# Mutating a nanobody against the dehydrogenase YdfG

The target was the NADP-dependent 3-hydroxy acid dehydrogenase YdfG from unclassified Muribaculaceae, possibly a single domain of it.

Target sequence: MNILIIGATSGIGHCLWKYYVAKDHNVIVTGRRKELLENMAKNFPEHTHAILCDISHTKLLDNALASIIHKYGQIDLAIVCAGIGELNPNLDVETELSTLSVNVMGWANAVASIYRVFERQKSGHLVTVTSVQPSAIAY

Starting nanobody (VHH): QVQLQESGGGLVQAGGSLRLSCAASGNTISGWWVGWYRQAPGKEREFVAGIIDSSTDYADSVKGRFTISRDNAKNTVYLQMNSLKPEDTAVYYCAAFELRSLEFYWGQGTQVTVSS

Structure prediction before any mutation:
């Protein structure tokens, strides 16, 4: 599988990265912390694909997702491990960008961009791990 | 189906210790990701500690003071909390994530109160 993990440098995301690379899945990890991402890719070079990306910038994230699709064909699973304290865990991703505060824009951009990828693929699982309740959206 | 039951919460003085337990029923959680979250009044629920197999992670605010551990024979995960501070006062929730089904489960929470 090709698995995208946002927020993979700590917490559940870091644990899941180690788990999926040990099972020979391709794991794409994104973030702003270059040294942490490079160290993760160094530890499991065949199955870890680090992308330096600020997910709050929609164009940078869309370009990163496009490069993943070009290289791997598709994304099968996306896990978003960013906390958003006051968000409803049952998001309508088609409309949520207009209702979210600037402080949560990165999470909203990631969910919306990934949902559009899965909508085009007609496949994939999106899992969000939030401070309230994790949710899964399958297309 | 899995049900998670937290226990071991209570009132403790600053500098004291507590051990929380998260007992699972309905299925084994061996090989699952299991974590602890906490929510103080008026604040967001935040990550505290997590474990999958023998790999552990901690929030910076609890590193060196809290230890997460797993007893697969008892189908139970523990949080050992040492050097407790008033800022650790919260409801503590157990969470478990089954990687194959992508199912996520929450416990009902246990209150921890640290008096100064």
């Amino acid at each position: 599988m090709n698995i995208l993990i946002i927020g993979a440098t700590s917490g559940i995301g870091h644990c899941l990265w180690k788990y999926y690379v040990a099972k020979d899945h391709n794991v794409i990890v994104t973030g702003r912390r270059k040294e942490l991402l490079e160290n993760m890719a160094k530890n499991f070079p065949e199955h870890t694909h680090a992308i330096l990306c600020d997910i709050s910038h929609t164009k940078l994230l869309d370009n990163a997702l496009a490069s993943i699709i070009h290289k791997y064909g598709q994304i099968d699973l996306a896990i978003v491990c960013a906390g958003i304290g006051e968000l409803n865990p049952n998001l309508d991703v088609e409309t949520e960008l207009s209702t979210l505060s600037v402080n949560v824009m990165g999470w909203a951009n990631a969910v919306a961009s990934i949902y559009r990828v899965f909508e085009r693929q007609k496949s994939g699982h999106l899992v969000t791990v939030t401070s309230v309740q994790p949710s899964a959206i399958a297309y | 189906q899995v049900q998670l039951q937290e226990s071991g919460g209570g009132l403790v003085q600053a500098g004291g210790s507590l051990r929380l337990s998260c007992a699972a029923s309905g299925n084994t959680i061996s090989g699952w990701w299991v974590g602890w979250y906490r929510q103080a009044p008026g604040k967001e629920r935040e990550f505290v500690a997590g474990i999958i197999d023998s790999s552990t992670d901690y929030a910076d605010s609890v590193k060196g003071r809290f230890t997460i551990s797993r007893d697969n024979a008892k189908n139970t995960v523990y949080l050992q909390m040492n050097s407790l501070k008033p800022e650790d006062t919260a409801v503590y929730y157990c969470a478990a994530f089954e990687l194959r089904s992508l199912e996520f489960y929450w416990g009902q929470g246990t209150q921890v109160t640290v008096s100064s």

Residues are numbered sequentially along each chain, not by an antibody scheme. All structures and outcomes were computed, not measured by experiment.

The site combined a target helix, bearing Ile12, His14, Cys15, Leu16, Tyr19 and Tyr20, with strand residues Leu77, His125 and Val127 and nearby loops. The binder met the helix through Trp33 in CDR1, Ile52 and Asp57 in CDR2, and Phe97, Leu99 and Phe104 in CDR3. Its Leu102 lay on the strands, while framework residues Glu44, Arg45, Phe47 and Trp106 touched the target's Gly85, Ser131, Gly11 and Pro134, respectively.

## Trial 1: I52G, F97G and F104D

The I52G, F97G, F104D variant was predicted to have much lower affinity than the starting design. Binder Ile52 had rested on target Tyr19, Phe97 on target Ile12, Leu16 and Val127, and Phe104 on target Ile12 and Pro134. The variant could not be placed reliably. Stripping away hydrophobic side chains and putting a charge beside nonpolar surface probably cost too much, though no mutation could be blamed individually.

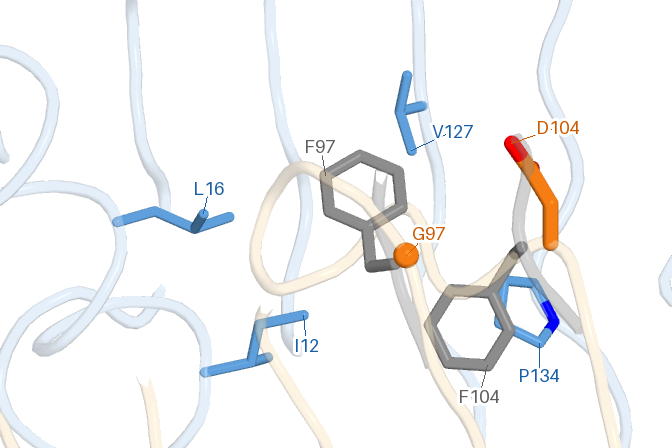
F104D and F97G laid onto the earlier pose near target Ile12, Leu16, Val127 and Pro134, with old side chains gray, new ones orange and target residues blue. Throughout, dashed lines are the polar contacts of just the one model drawn; a bond that most other predictions lack is treated as absent in the text.

## Trial 2: D57S

D57S, applied to the starting design, yielded a far looser binder in the prediction. Binder Asp57 had hydrogen-bonded to target His14 and leaned against Cys15. With serine, no dependable pose emerged. Serine can hydrogen-bond, but it is shorter and uncharged, suggesting that this part of the helix called for a carboxylate's reach or charge.

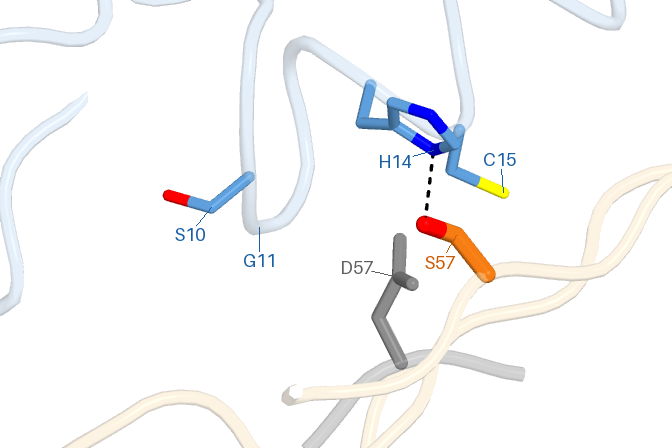
D57S beside target Gly11, His14 and Cys15.

## Trial 3: I52V

The modelled complex bearing I52V was likely tighter than that of the starting design. Binder Val52 kept the contact that isoleucine had made with target Tyr19. Binder Asp53 now touched that tyrosine too, while binder Leu99 lost target Tyr20. Valine is similarly branched but one carbon smaller, which may have let CDR2 settle more comfortably against the helix. This variant became the running best.

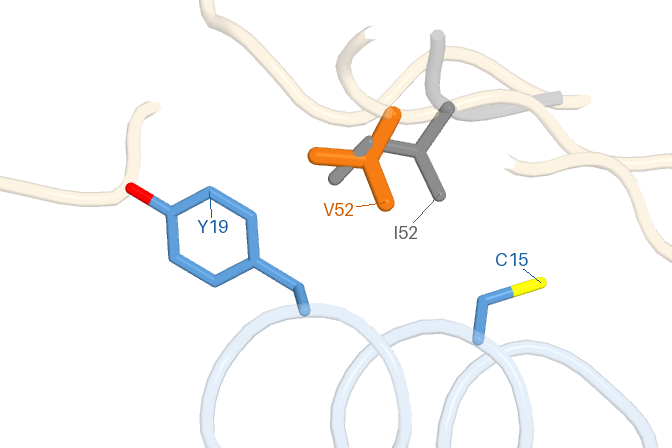
I52V beside target Cys15 and Tyr19.

## Trial 4: L102D

L102D was predicted to make the nanobody bind worse than the running best. Binder Leu102, in CDR3, had sat against target Leu77, His125 and Val127. Aspartate only grazed the latter two, and the pose shifted.

Binder Asp53 gained a hydrogen bond to target Tyr19, and binder Ser55 came against the same ring. However, Asp53 lost its salt bridge with target Lys23, and binder Arg45 and Phe97 parted from target Ser131 and Leu16, respectively. A small charged group seemed poor cover for this largely nonpolar patch.

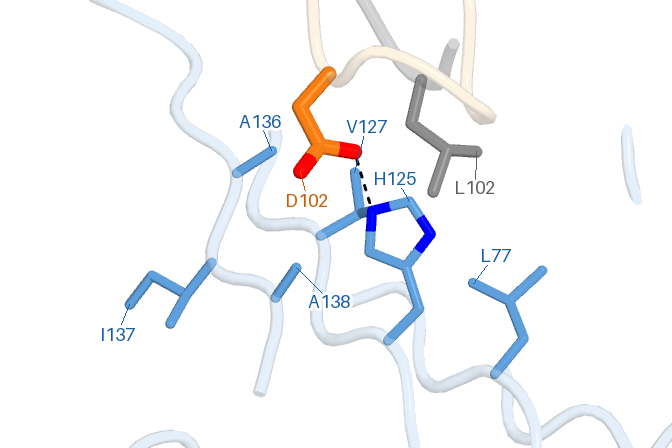
L102D near target Leu77, His125, Val127 and Ala136.

## Trial 5: G50D, D53N and D57G

Together, G50D, D53N and D57G sharply reduced the computed affinity, leaving no trustworthy pose. In the running best, binder Gly50 had skimmed target Cys15, and binder Asp53 had touched target Tyr19 and paired with Lys23. Binder Asp57 had formed a salt bridge with target Lys18 and hydrogen bonds to His14 and the Cys15 backbone.

The mutations removed the acidic partners of both lysines and added a charged side chain where there had been none. Any of these could have contributed.

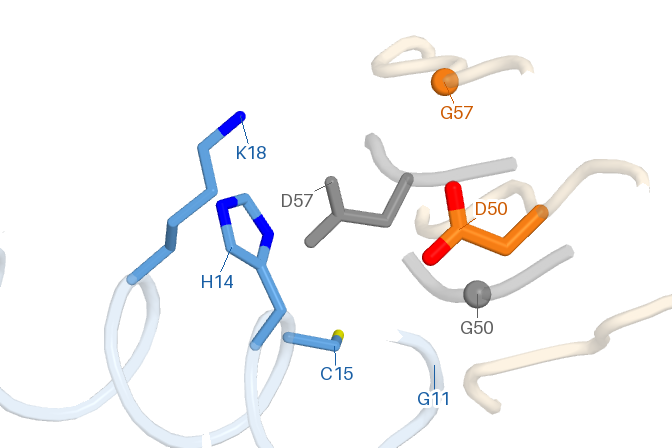
D57G and G50D near target Gly11, His14, Cys15 and Lys18.

## Trial 6: S55F

S55F yielded a predicted tighter binder than the running best. Binder Ser55, in CDR2, had hydrogen-bonded to target Lys18. Phenylalanine gave up that bond and spread across target Lys18, Tyr19 and Ala22, while binder Phe104 lost touch with target Ile12.

Lysine's hydrocarbon stem, a tyrosine ring and an alanine methyl can together form a nonpolar shelf. Covering it was apparently worth more than an exposed hydrogen bond. S55F was carried forward with I52V.

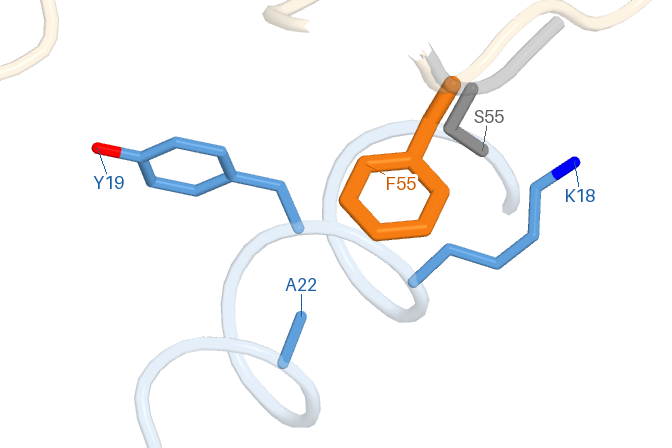
S55F beside target Lys18, Tyr19 and Ala22.

## Trial 7: I51L, T56E and L99F

The modelled complex with I51L, T56E and L99F was likely looser than with the running best. Binder position 51 still only brushed target Cys15, and position 56 kept its backbone hydrogen bond to target Lys18. Binder Leu99 had touched target Tyr19, whereas Phe99 also reached Leu16 and Tyr20. Binder Phe104 regained target Ile12.

These contacts did not explain the decline, and the responsible mutation was not isolated. Wider contact alone did not guarantee a better prediction.

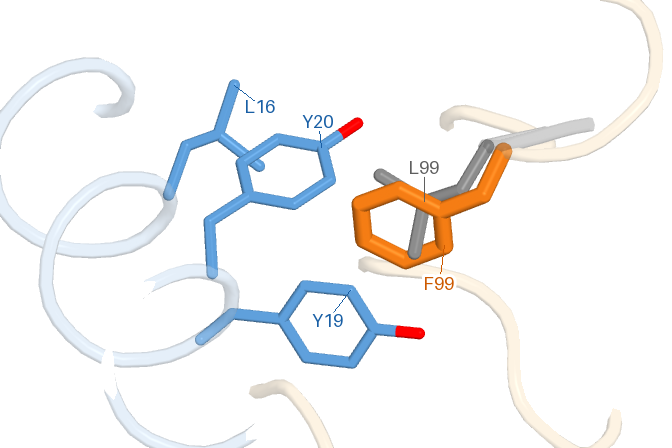
L99F beside target Leu16, Tyr19 and Tyr20.

## Trial 8: V52F

V52F made the nanobody bind far worse in the prediction. Binder Val52 had been nestled against target Cys15 and Tyr19, but the phenylalanine variant found no convincing placement. Since valine had also outperformed isoleucine, the space was probably too tight for an aromatic ring.

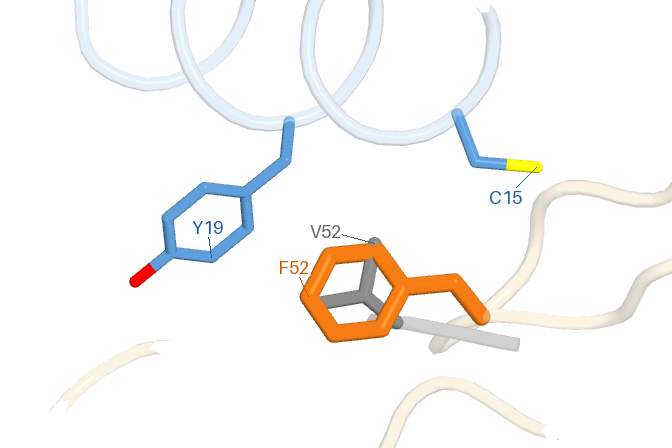
V52F beside target Cys15 and Tyr19.

## Trial 9: G50M, D53P and F55Y

The G50M, D53P, F55Y variant showed a large loss of predicted affinity, and its position on the target was unresolved. Methionine added bulk where binder Gly50 had lain close to target Cys15. Proline removed the charge that binder Asp53 had offered target Lys23 and could have distorted CDR2. Tyrosine added a hydroxyl to the ring covering target Lys18, Tyr19 and Ala22. In such company, the conservative F55Y could not be judged.

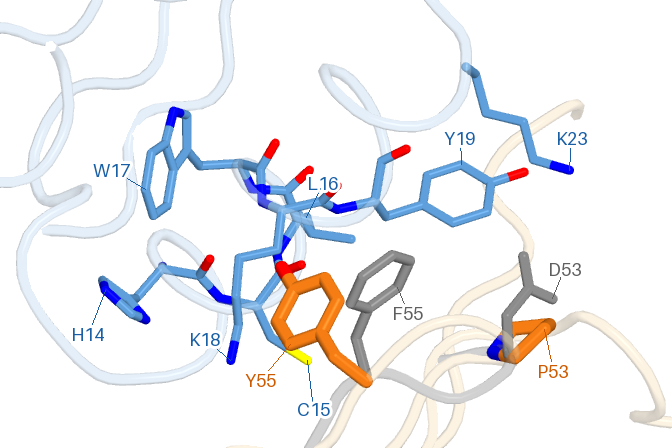
F55Y and D53P laid onto the earlier pose near target Lys18, Tyr19 and Lys23.

## Trial 10: F55Q

F55Q yielded a binder expected to be much looser than the running best. Where binder Phe55 had covered target Lys18, Tyr19 and Ala22, glutamine made only glancing contact. Binder Asp57 also lost its salt bridge with target Lys18 and its hydrogen bond to the Cys15 backbone, although binder Phe104 recovered target Ile12.

Phenylalanine had now outperformed both serine and glutamine in single mutations. This supported a preference for broad nonpolar cover, which may also have steadied the neighboring polar contacts.

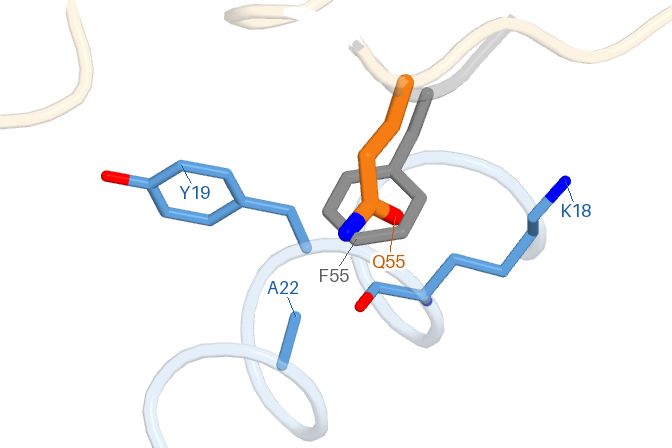
F55Q beside target Lys18, Tyr19 and Ala22.

## Trial 11: V52N, L102Y and F104Q

The complex bearing V52N, L102Y and F104Q was computed to be far looser than with the running best, and no reliable pose was obtained. Binder Val52 had contacted target Cys15 and Tyr19, Leu102 the target's Leu77, His125 and Val127, and Phe104 the target's Val129 and Pro134. Polar amides at positions 52 and 104 plausibly suited their nonpolar surroundings poorly. The effect of the larger Tyr102 could not be separated from theirs.

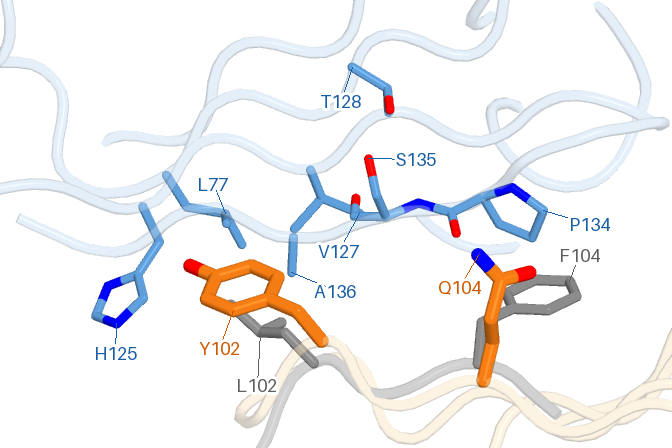
L102Y and F104Q laid onto the earlier pose near target Leu77, His125, Val127 and Pro134.

## Trial 12: W33Y, G50V and L99I

W33Y, G50V and L99I together made predicted binding much worse, with no credible arrangement of the complex. Binder Trp33 had covered target Ile12, Cys15 and Leu16, Gly50 had bordered target Cys15, and Leu99 had touched target Tyr19.

Every replacement of Gly50 so far had accompanied a steep decline, suggesting little room there. Other mutations were always present, however, and here the more polar Tyr33 or differently branched Ile99 might also have mattered.

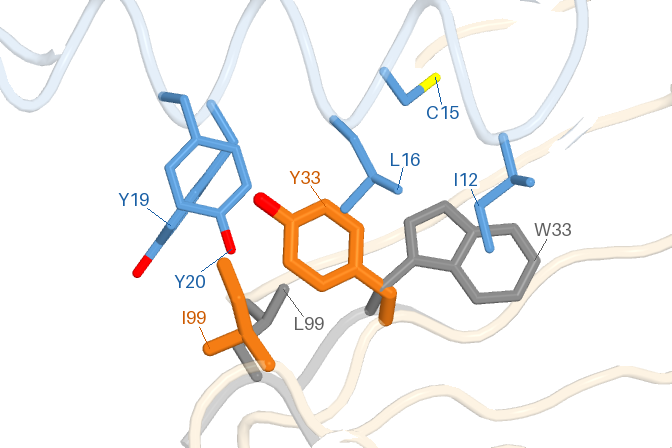
W33Y and L99I near target Ile12, Cys15, Leu16, Tyr19 and Tyr20.

## Trial 13: D57T, F97L and F104Y

The D57T, F97L, F104Y combination strongly reduced the modelled affinity and left the pose uncertain. Threonine removed the carboxylate with which binder Asp57 had engaged target His14 and Lys18. Leucine shrank the binder side chain that had touched target Leu16 and Val127, and tyrosine added a hydroxyl near target Val129 and Pro134. Loss of the acid was a reasonable suspect given D57S, but was not isolated here.

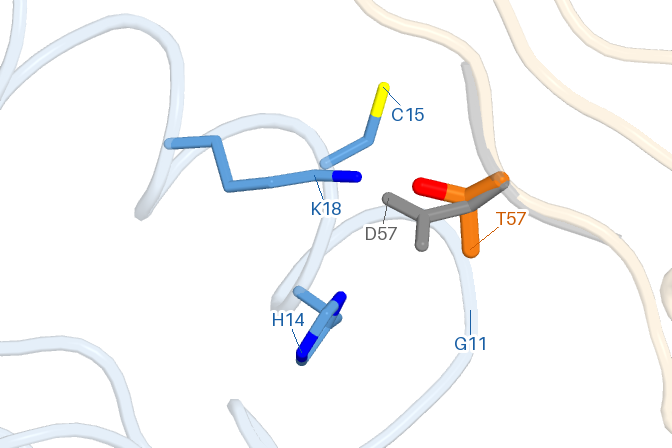
D57T laid onto the earlier pose near target Gly11, His14, Cys15 and Lys18.

## Trial 14: D57E, F97L and L102Y

D57E, F97L and L102Y yielded a predicted tighter binder than the running best. Binder Glu57 kept the salt bridge with target Lys18, still touched His14 and Cys15, and extended to Gly11, but lacked aspartate's hydrogen bonds. Binder Leu97 only brushed target Ile12 and Leu16, where phenylalanine had rested on Leu16 and Val127. Binder Tyr102 covered the same strand residues as leucine had.

No single mutation could take the credit. Still, F97L and L102Y had each appeared in a much poorer variant, so neither was harmful in every setting. At position 57, charge seemed to matter more than particular hydrogen bonds. All three mutations were carried forward.

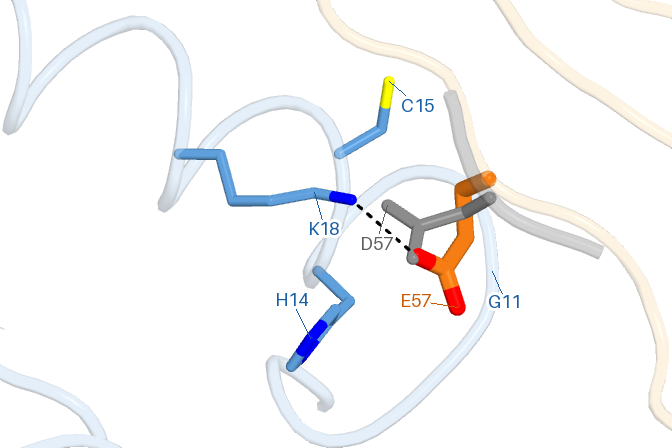
D57E beside target Gly11, His14, Cys15 and Lys18.

## Trial 15: W33F

The modelled complex bearing W33F was likely little different in strength from the running best. Binder Phe33 lay against target Ile12, Cys15 and Leu16, just as tryptophan had. The smaller aromatic ring apparently covered this patch adequately but offered no advantage, so Trp33 was retained.

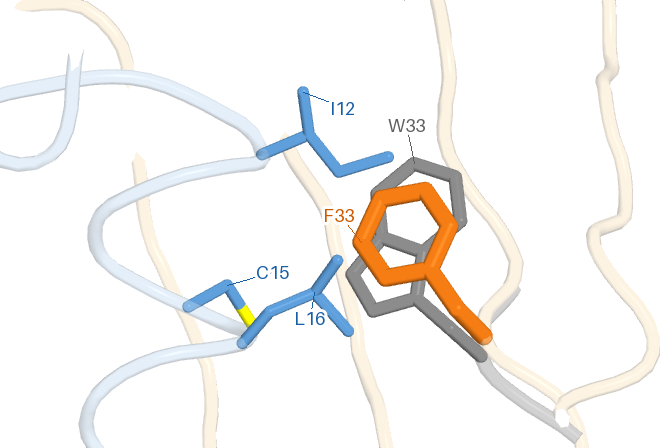
W33F beside target Ile12, Cys15 and Leu16.

## The resulting design

The overall best came from trial 14 and carried I52V, S55F, D57E, F97L and L102Y. It was predicted to bind far better than the starting nanobody, with moderate confidence in the interface.

Final sequence: QVQLQESGGGLVQAGGSLRLSCAASGNTISGWWVGWYRQAPGKEREFVAGIVDSFTEYADSVKGRFTISRDNAKNTVYLQMNSLKPEDTAVYYCAALELRSYEFYWGQGTQVTVSS

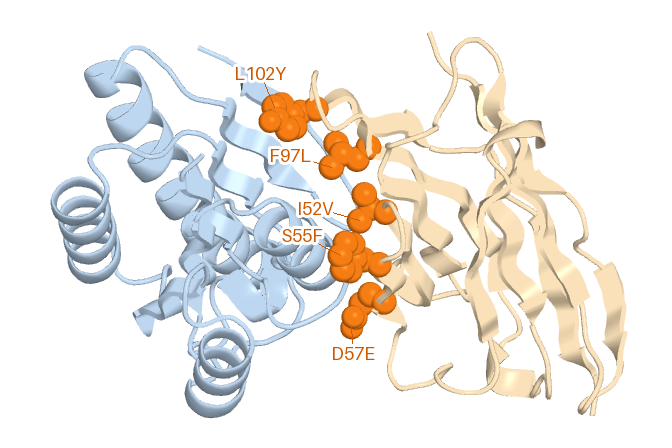
The whole final complex, with the target pale blue, the binder pale orange and side chains that differ from the start as orange spheres.

## What this target wants from a binder

The predictions favored nonpolar cover along the target helix. That meant tryptophan or phenylalanine at binder position 33 over target Ile12, Cys15 and Leu16, a compact valine at 52 against target Tyr19, and phenylalanine at 55 across target Lys18, Tyr19 and Ala22. Acids complemented this cover, with aspartate or glutamate at binder position 57 facing target Lys18. Binder Asp53 paired with target Lys23, though it was never mutated alone.

In CDR3, the favored designs placed leucine or tyrosine at 102 over target Leu77, His125 and Val127. They kept Leu99 against target Tyr19 and Phe104 near target Val129 and Pro134, while position 97 could be phenylalanine or leucine.

The clearest things to avoid, according to the predictions, were a bulky ring at binder position 52, a polar side chain in place of Phe55, loss of the acid at 57, and aspartate at 102. Replacing Gly50 or making position 104 more polar also looked unfavorable, but only on the evidence of combined mutations.